# Tuning a nanobody against a DUF559 domain-containing protein

The target is a DUF559 domain-containing protein from Sphingomonadales.

Target sequence: MTLPEVLLWQLLKSRPTGLKFRKQHPIGDLVADFYCDATKTVIEVDGVVHDLGTQPESDLKRDTVLRARGYRVVRIPAVEVLRDPTAMVEAILAACHSAPPPSALRAATSPGGGGS

Starting nanobody, numbered sequentially along the chain: QVQLVESGGGLVQPGGSLRLSCAASGSSSDIIATGWYRQAPGKQRELVAHIFTPGTTNYADSVKGRFTISRDNAKNTVYLQMNSLKPEDTAVYYCNEAEINENAAGSSDLLSPKSWGQGTQVTVSS

Every structure and binding effect here is a computed prediction, not a measurement.

## Trial 1: Gly106Trp

The binder's Gly106, in the CDR3 loop, becomes tryptophan. The starting design has no reliably predicted position on the target, so the glycine has no contacts to report. The complex with Gly106Trp is likely looser than with the starting design, which remains the running best. The variant is just as hard to place, leaving the decline unexplained.

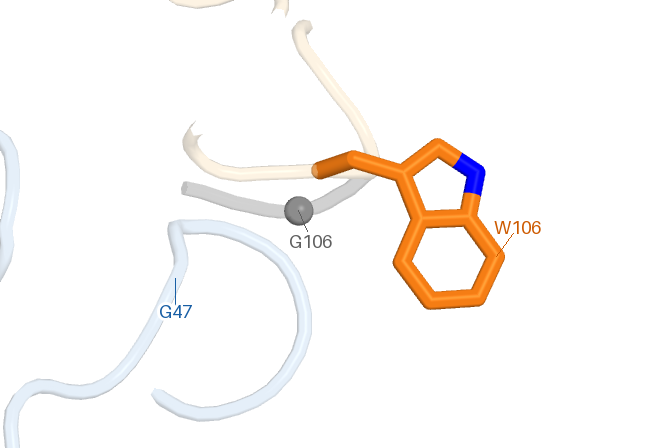
Gly106Trp with target Gly47; close-ups show the old side chain in gray, the new one in orange and target residues in blue. Here and below, any dashes link polar atoms that lie close in one sampled model; the description keeps to bonds found in a majority of the models.

## Trial 2: Pro54Asp and Leu111Phe

The binder's Pro54 in CDR2 becomes aspartate, and Leu111 in CDR3 becomes phenylalanine. Neither original residue has an established partner. Computationally, this binder compares unfavorably with the running best, and both substitutions are dropped. With no dependable binding mode, the added charge and the added ring cannot be judged separately.

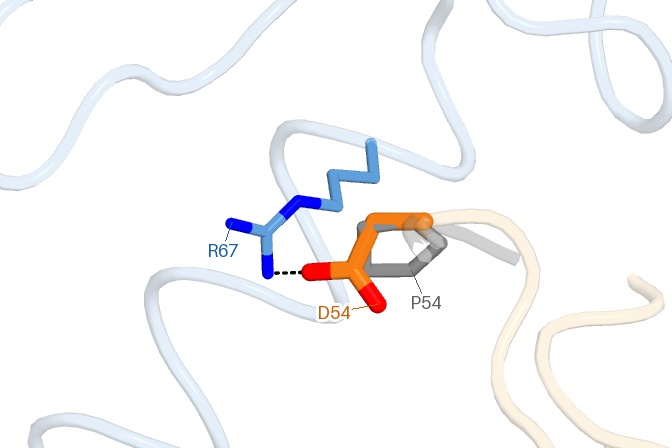
Pro54Asp with target Arg67.

## Trial 3: Ala105Gly

This substitution removes the methyl group of the binder's Ala105, a CDR3 residue with no assigned contacts. The variant shows essentially unchanged predicted binding and is not kept. Glycine generally makes a loop more flexible, but the binder's placement remains uncertain.

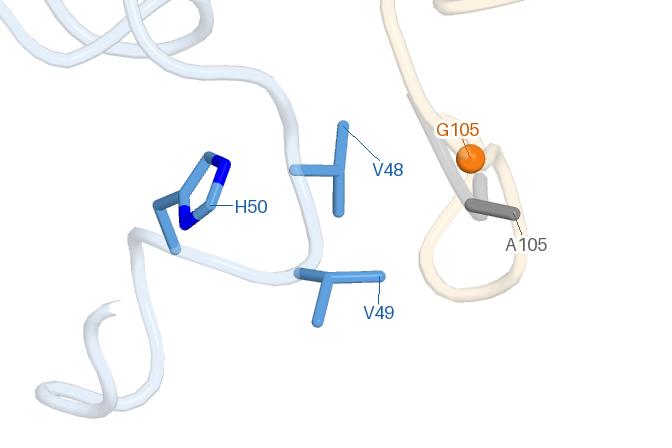
Ala105Gly with target Val48, Val49 and His50.

## Trial 4: Pro54Tyr and Thr57Phe

The binder's Pro54 and Thr57, both in CDR2 and without known partners, become aromatic residues. The resulting complex is likely tighter, and this variant becomes the running best.

A credible binding mode now appears. Tyr54 rests against the target's Leu82 and Pro85 and hydrogen-bonds to the Leu82 backbone, while the backbone of Phe57 hydrogen-bonds to the target's Gln10. Tyrosine plausibly suits its site by pairing a broad nonpolar face with a polar tip, though the gain belongs to the two substitutions together.

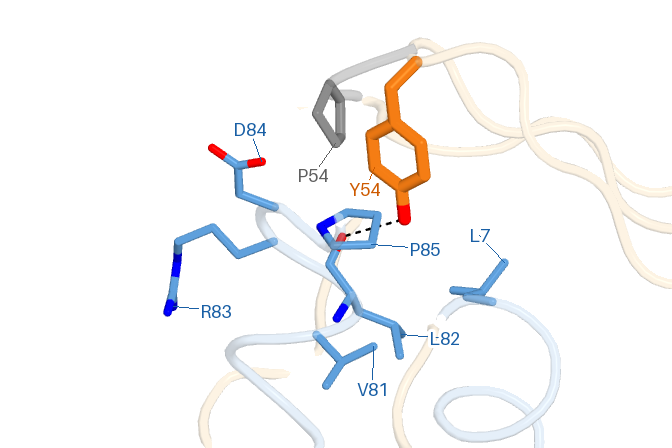
Pro54Tyr with target Leu7, Leu82, Pro85 and neighboring residues.

## Trial 5: Phe52Leu

The binder's Phe52, in CDR2, lies against Leu3 and Leu7 on a target helix. Computationally, the binder carrying Phe52Leu binds far less favorably than the running best, so phenylalanine stays. The variant can no longer be placed reliably. Leucine is also hydrophobic, which suggests that the ring's size and flat shape matter for covering the two target leucines.

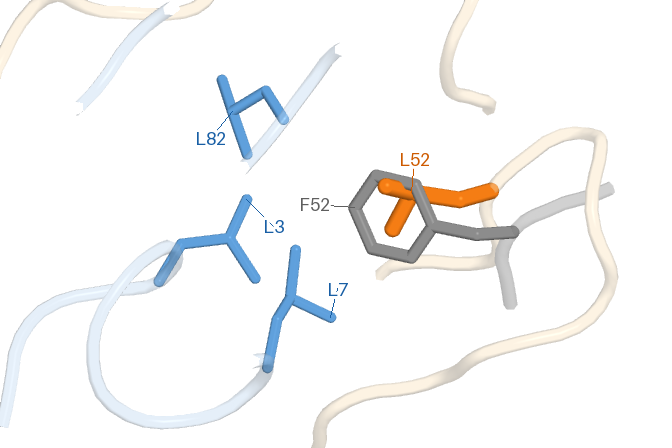
Phe52Leu with target Leu3, Leu7 and Leu82.

## Trial 6: Tyr54Asn and Ala104Gly

The binder's Tyr54 contacts the target's Leu82 and Pro85, while Ala104 in CDR3 only grazes the target's Val48. The variant with Tyr54Asn and Ala104Gly shows greatly reduced predicted binding and is discarded. No clear binding mode survives. Asparagine can hydrogen-bond but lacks tyrosine's reach and nonpolar surface, a plausible cause, although a more flexible CDR3 could also contribute.

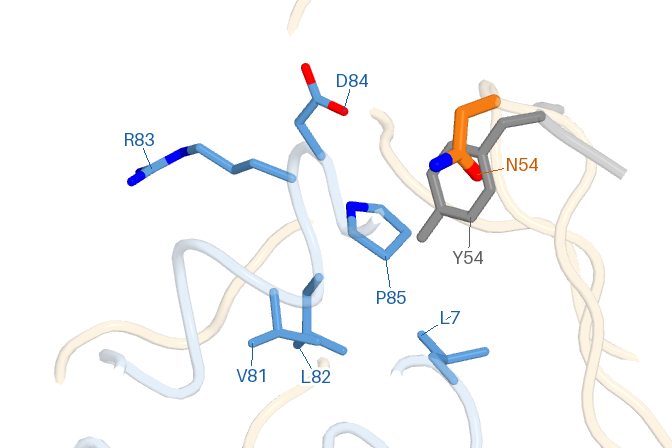
Tyr54Asn with target Leu7, Leu82, Pro85 and neighboring residues.

## Trial 7: Phe52Thr

Threonine replaces the binder's Phe52, the ring covering the target's Leu3 and Leu7. The complex is likely much looser than with the running best, which stands. The binder's position again becomes uncertain. Both leucine and the smaller, more polar threonine fall short here, consistent with a need for a large aromatic surface.

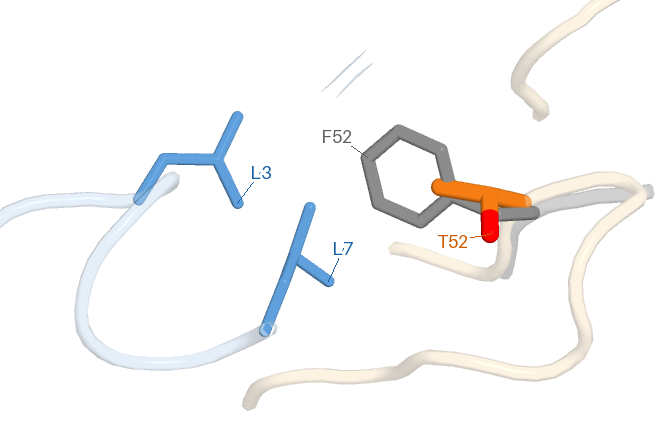
Phe52Thr with target Leu3 and Leu7.

## Trial 8: Ile100Leu

The binder's Ile100, in CDR3, sits against the target's Leu82 and Arg83. Computationally, the binder carrying Ile100Leu binds more favorably and takes over as the running best.

Leu100 keeps both partners and also reaches the target's Val79, while the binder's Tyr54 picks up the target's Leu7. Leucine has the same atoms as isoleucine but branches farther from the backbone, which probably fits this helical surface better.

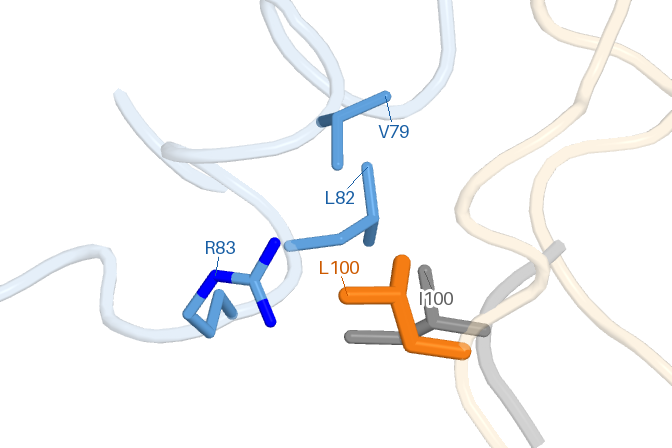
Ile100Leu with target Val79, Leu82 and Arg83.

## Trial 9: Tyr54Arg

The binder's Tyr54 now touches the target's Leu7, Leu82 and Pro85 and retains its hydrogen bond to the Leu82 backbone. The Tyr54Arg variant shows reduced predicted binding, so tyrosine is retained.

Arg54 gives up those interactions to lie against the target's Asp84 and form a salt bridge with it. Elsewhere, the binder's Thr56 loses the target's Gln10, and its Leu110 loses the target's Val79. The new charge pair apparently cannot repay the lost packing and hydrogen bond.

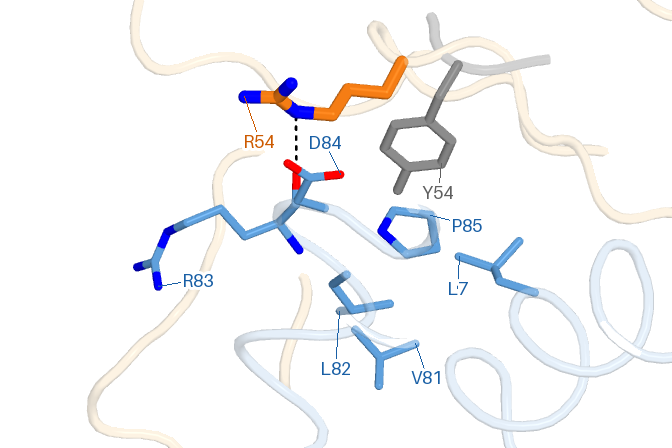
Tyr54Arg with target Leu7, Leu82, Asp84 and Pro85.

## Trial 10: Phe57Leu

The binder's Phe57 leans on the target's Gln10 and hydrogen-bonds to it through the binder backbone. The complex with Phe57Leu is likely far looser, and the running best is unchanged. The variant has no dependable binding mode. Leucine could make the same backbone bond, so the ring itself seems important, perhaps for packing or for holding CDR2 in shape.

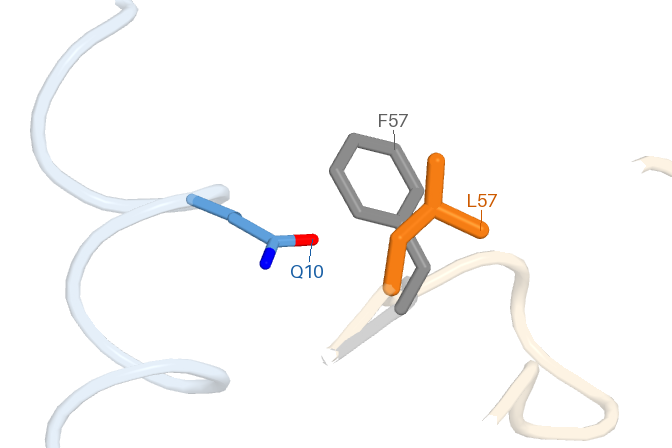
Phe57Leu with target Gln10.

## Trial 11: Ser107Gln

The binder's Ser107, in CDR3, touches the target's Thr2. Computationally, the binder carrying Ser107Gln binds much less favorably and is set aside. Its placement becomes unreliable. The longer glutamine may crowd the target or disturb the loop, but the modest original contact does not explain so large a loss.

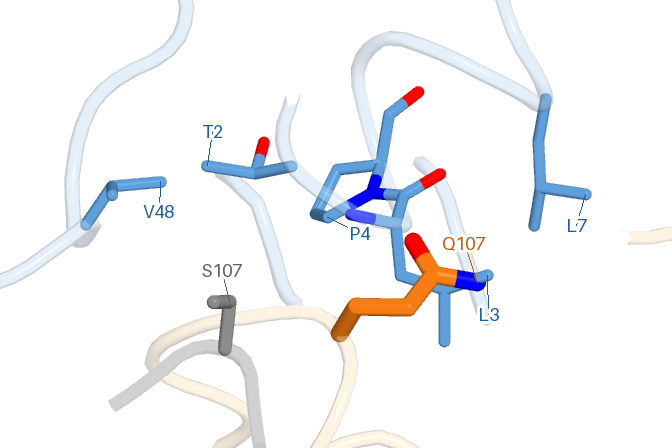
Ser107Gln with target Thr2, Leu3, Pro4, Leu7 and Val48.

## Trial 12: Glu102Gln and Leu110Val

In the binder's CDR3, Glu102 forms a salt bridge with the target's Arg83, and Leu110 nestles against the target's Pro4, Val79 and Leu82. The variant with Glu102Gln and Leu110Val shows sharply reduced predicted binding, and neither substitution is kept. The binding mode is no longer well defined. Glutamine removes a charge and valine shortens a hydrophobic side chain, so either or both could be responsible.

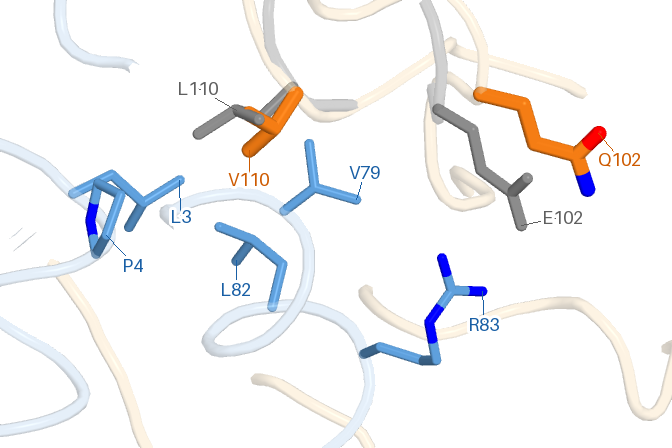
Glu102Gln and Leu110Val with target Leu3, Pro4, Val79, Leu82 and Arg83.

## Trial 13: Phe57Asn and Leu100Asp

The binder's Phe57, beside the target's Gln10, becomes asparagine, and its Leu100, against the target's Val79, Leu82 and Arg83, becomes aspartate. This complex is likely much looser, so the running best stays.

The variant cannot be positioned with confidence. Aspartate might pair with Arg83, but it would also put a charge against nonpolar side chains. Since replacing Phe57 alone was already very costly in trial 10, the effect of Leu100Asp remains unresolved.

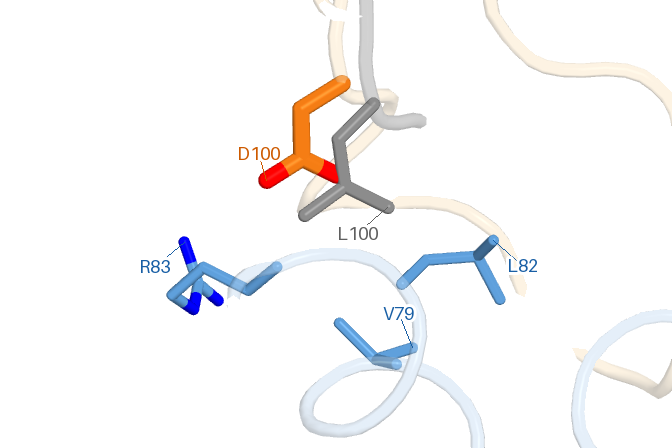
Leu100Asp with target Val79, Leu82 and Arg83.

## Trial 14: Glu102Lys

This substitution reverses the charge of the binder's Glu102, the salt-bridge partner of the target's Arg83. Computationally, the variant binds far less favorably and is dropped. No reliable binding mode remains. Lysine probably turns attraction into repulsion, and both variants lacking the negative charge here have fared poorly.

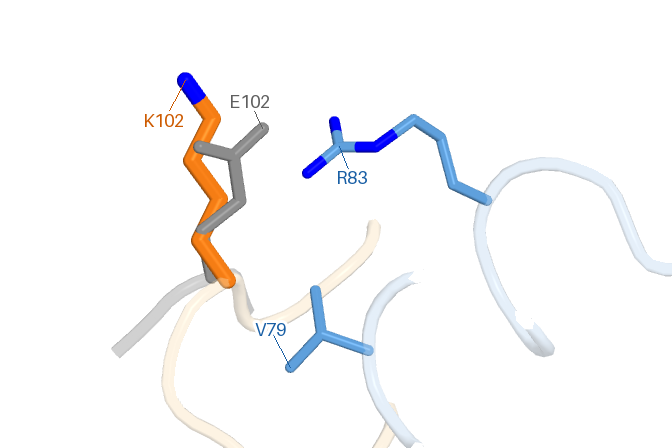
Glu102Lys with target Val79 and Arg83.

## Trial 15: Leu111Lys

The binder's Leu111, in CDR3, contacts the target's Leu3. The Leu111Lys variant shows greatly reduced predicted binding, so leucine stays. The binder again lacks a trustworthy position. A likely reason is that lysine's charged tip prefers water, making it a poor replacement in a snug leucine-to-leucine contact.

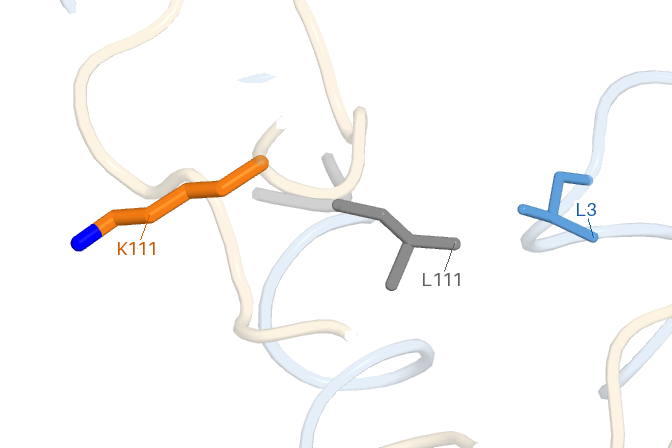
Leu111Lys with target Leu3.

## Trial 16: Thr56Leu

The binder's Thr56, in CDR2, touches the target's Gln10 and Leu11. The complex with Thr56Leu is likely much tighter, and this variant becomes the running best.

Leu56 keeps those partners and extends to the target's Leu7 and Pro85. The longer, nonpolar side chain appears to fill space between two target helices, right beside the surface that the binder's Tyr54 covers.

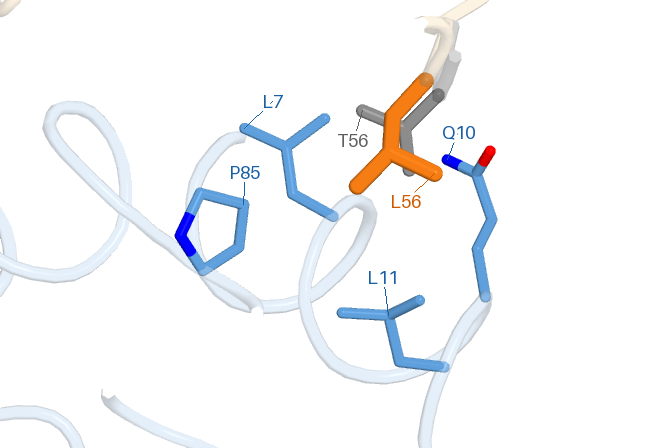
Thr56Leu with target Leu7, Gln10, Leu11 and Pro85.

## Trial 17: Asn58Asp

The binder's Asn58, in CDR2, rests against the target's Leu3 and Val6. Computationally, the binder carrying Asn58Asp binds comparably to the running best, and the substitution is not adopted. Asp58 touches the same residues. The two side chains are nearly identical in shape, and the charge may be tolerated because it can stay exposed to water.

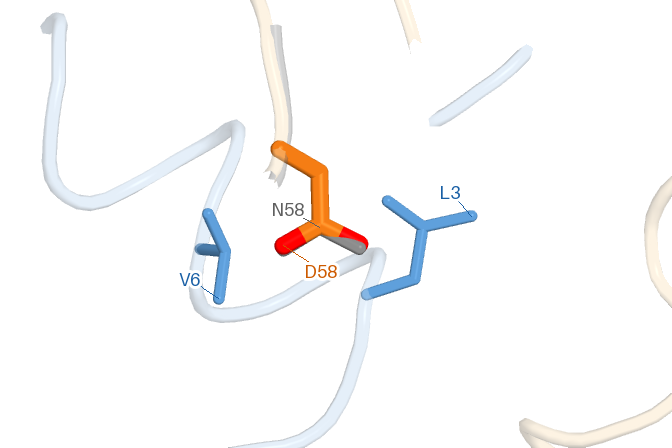
Asn58Asp with target Leu3 and Val6.

## The final design

The overall best design comes from trial 16 and carries Pro54Tyr, Thr56Leu, Thr57Phe and Ile100Leu. It is predicted to bind far better than the starting nanobody, with a confidently modelled interface.

Final sequence: QVQLVESGGGLVQPGGSLRLSCAASGSSSDIIATGWYRQAPGKQRELVAHIFTYGLFNYADSVKGRFTISRDNAKNTVYLQMNSLKPEDTAVYYCNEAELNENAAGSSDLLSPKSWGQGTQVTVSS

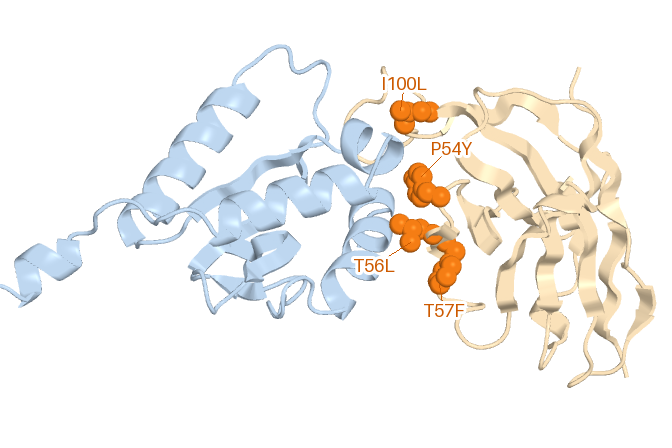
The final complex, with the target in pale blue, the binder in pale orange and side chains that differ from the start as orange spheres.

## What this target wants from a binder

The predictions favor covering a mostly hydrophobic surface on two target helices, one bearing Leu3, Pro4, Leu7 and Leu11, the other Val79, Leu82 and Pro85.

In the binder's CDR2, they favor phenylalanine at 52 over the target's leucines, tyrosine at 54 to pack and hydrogen-bond to the target's Leu82 backbone, leucine at 56 to span the helices, and phenylalanine at 57 against the target's Gln10. Position 58 accepts asparagine or aspartate.

In CDR3, they favor leucines at 100, 110 and 111, all touching the target's Leu82 in the final model, although position 110 was never tested alone. They also favor glutamate at 102 opposite the target's Arg83, and a small serine at 107 beside its Thr2.

The predictions argue against shrinking the binder's CDR2 aromatics, lengthening Ser107 to glutamine, or placing a positive charge at 102 or 111. They also disfavor trading Tyr54's close fit for a salt bridge.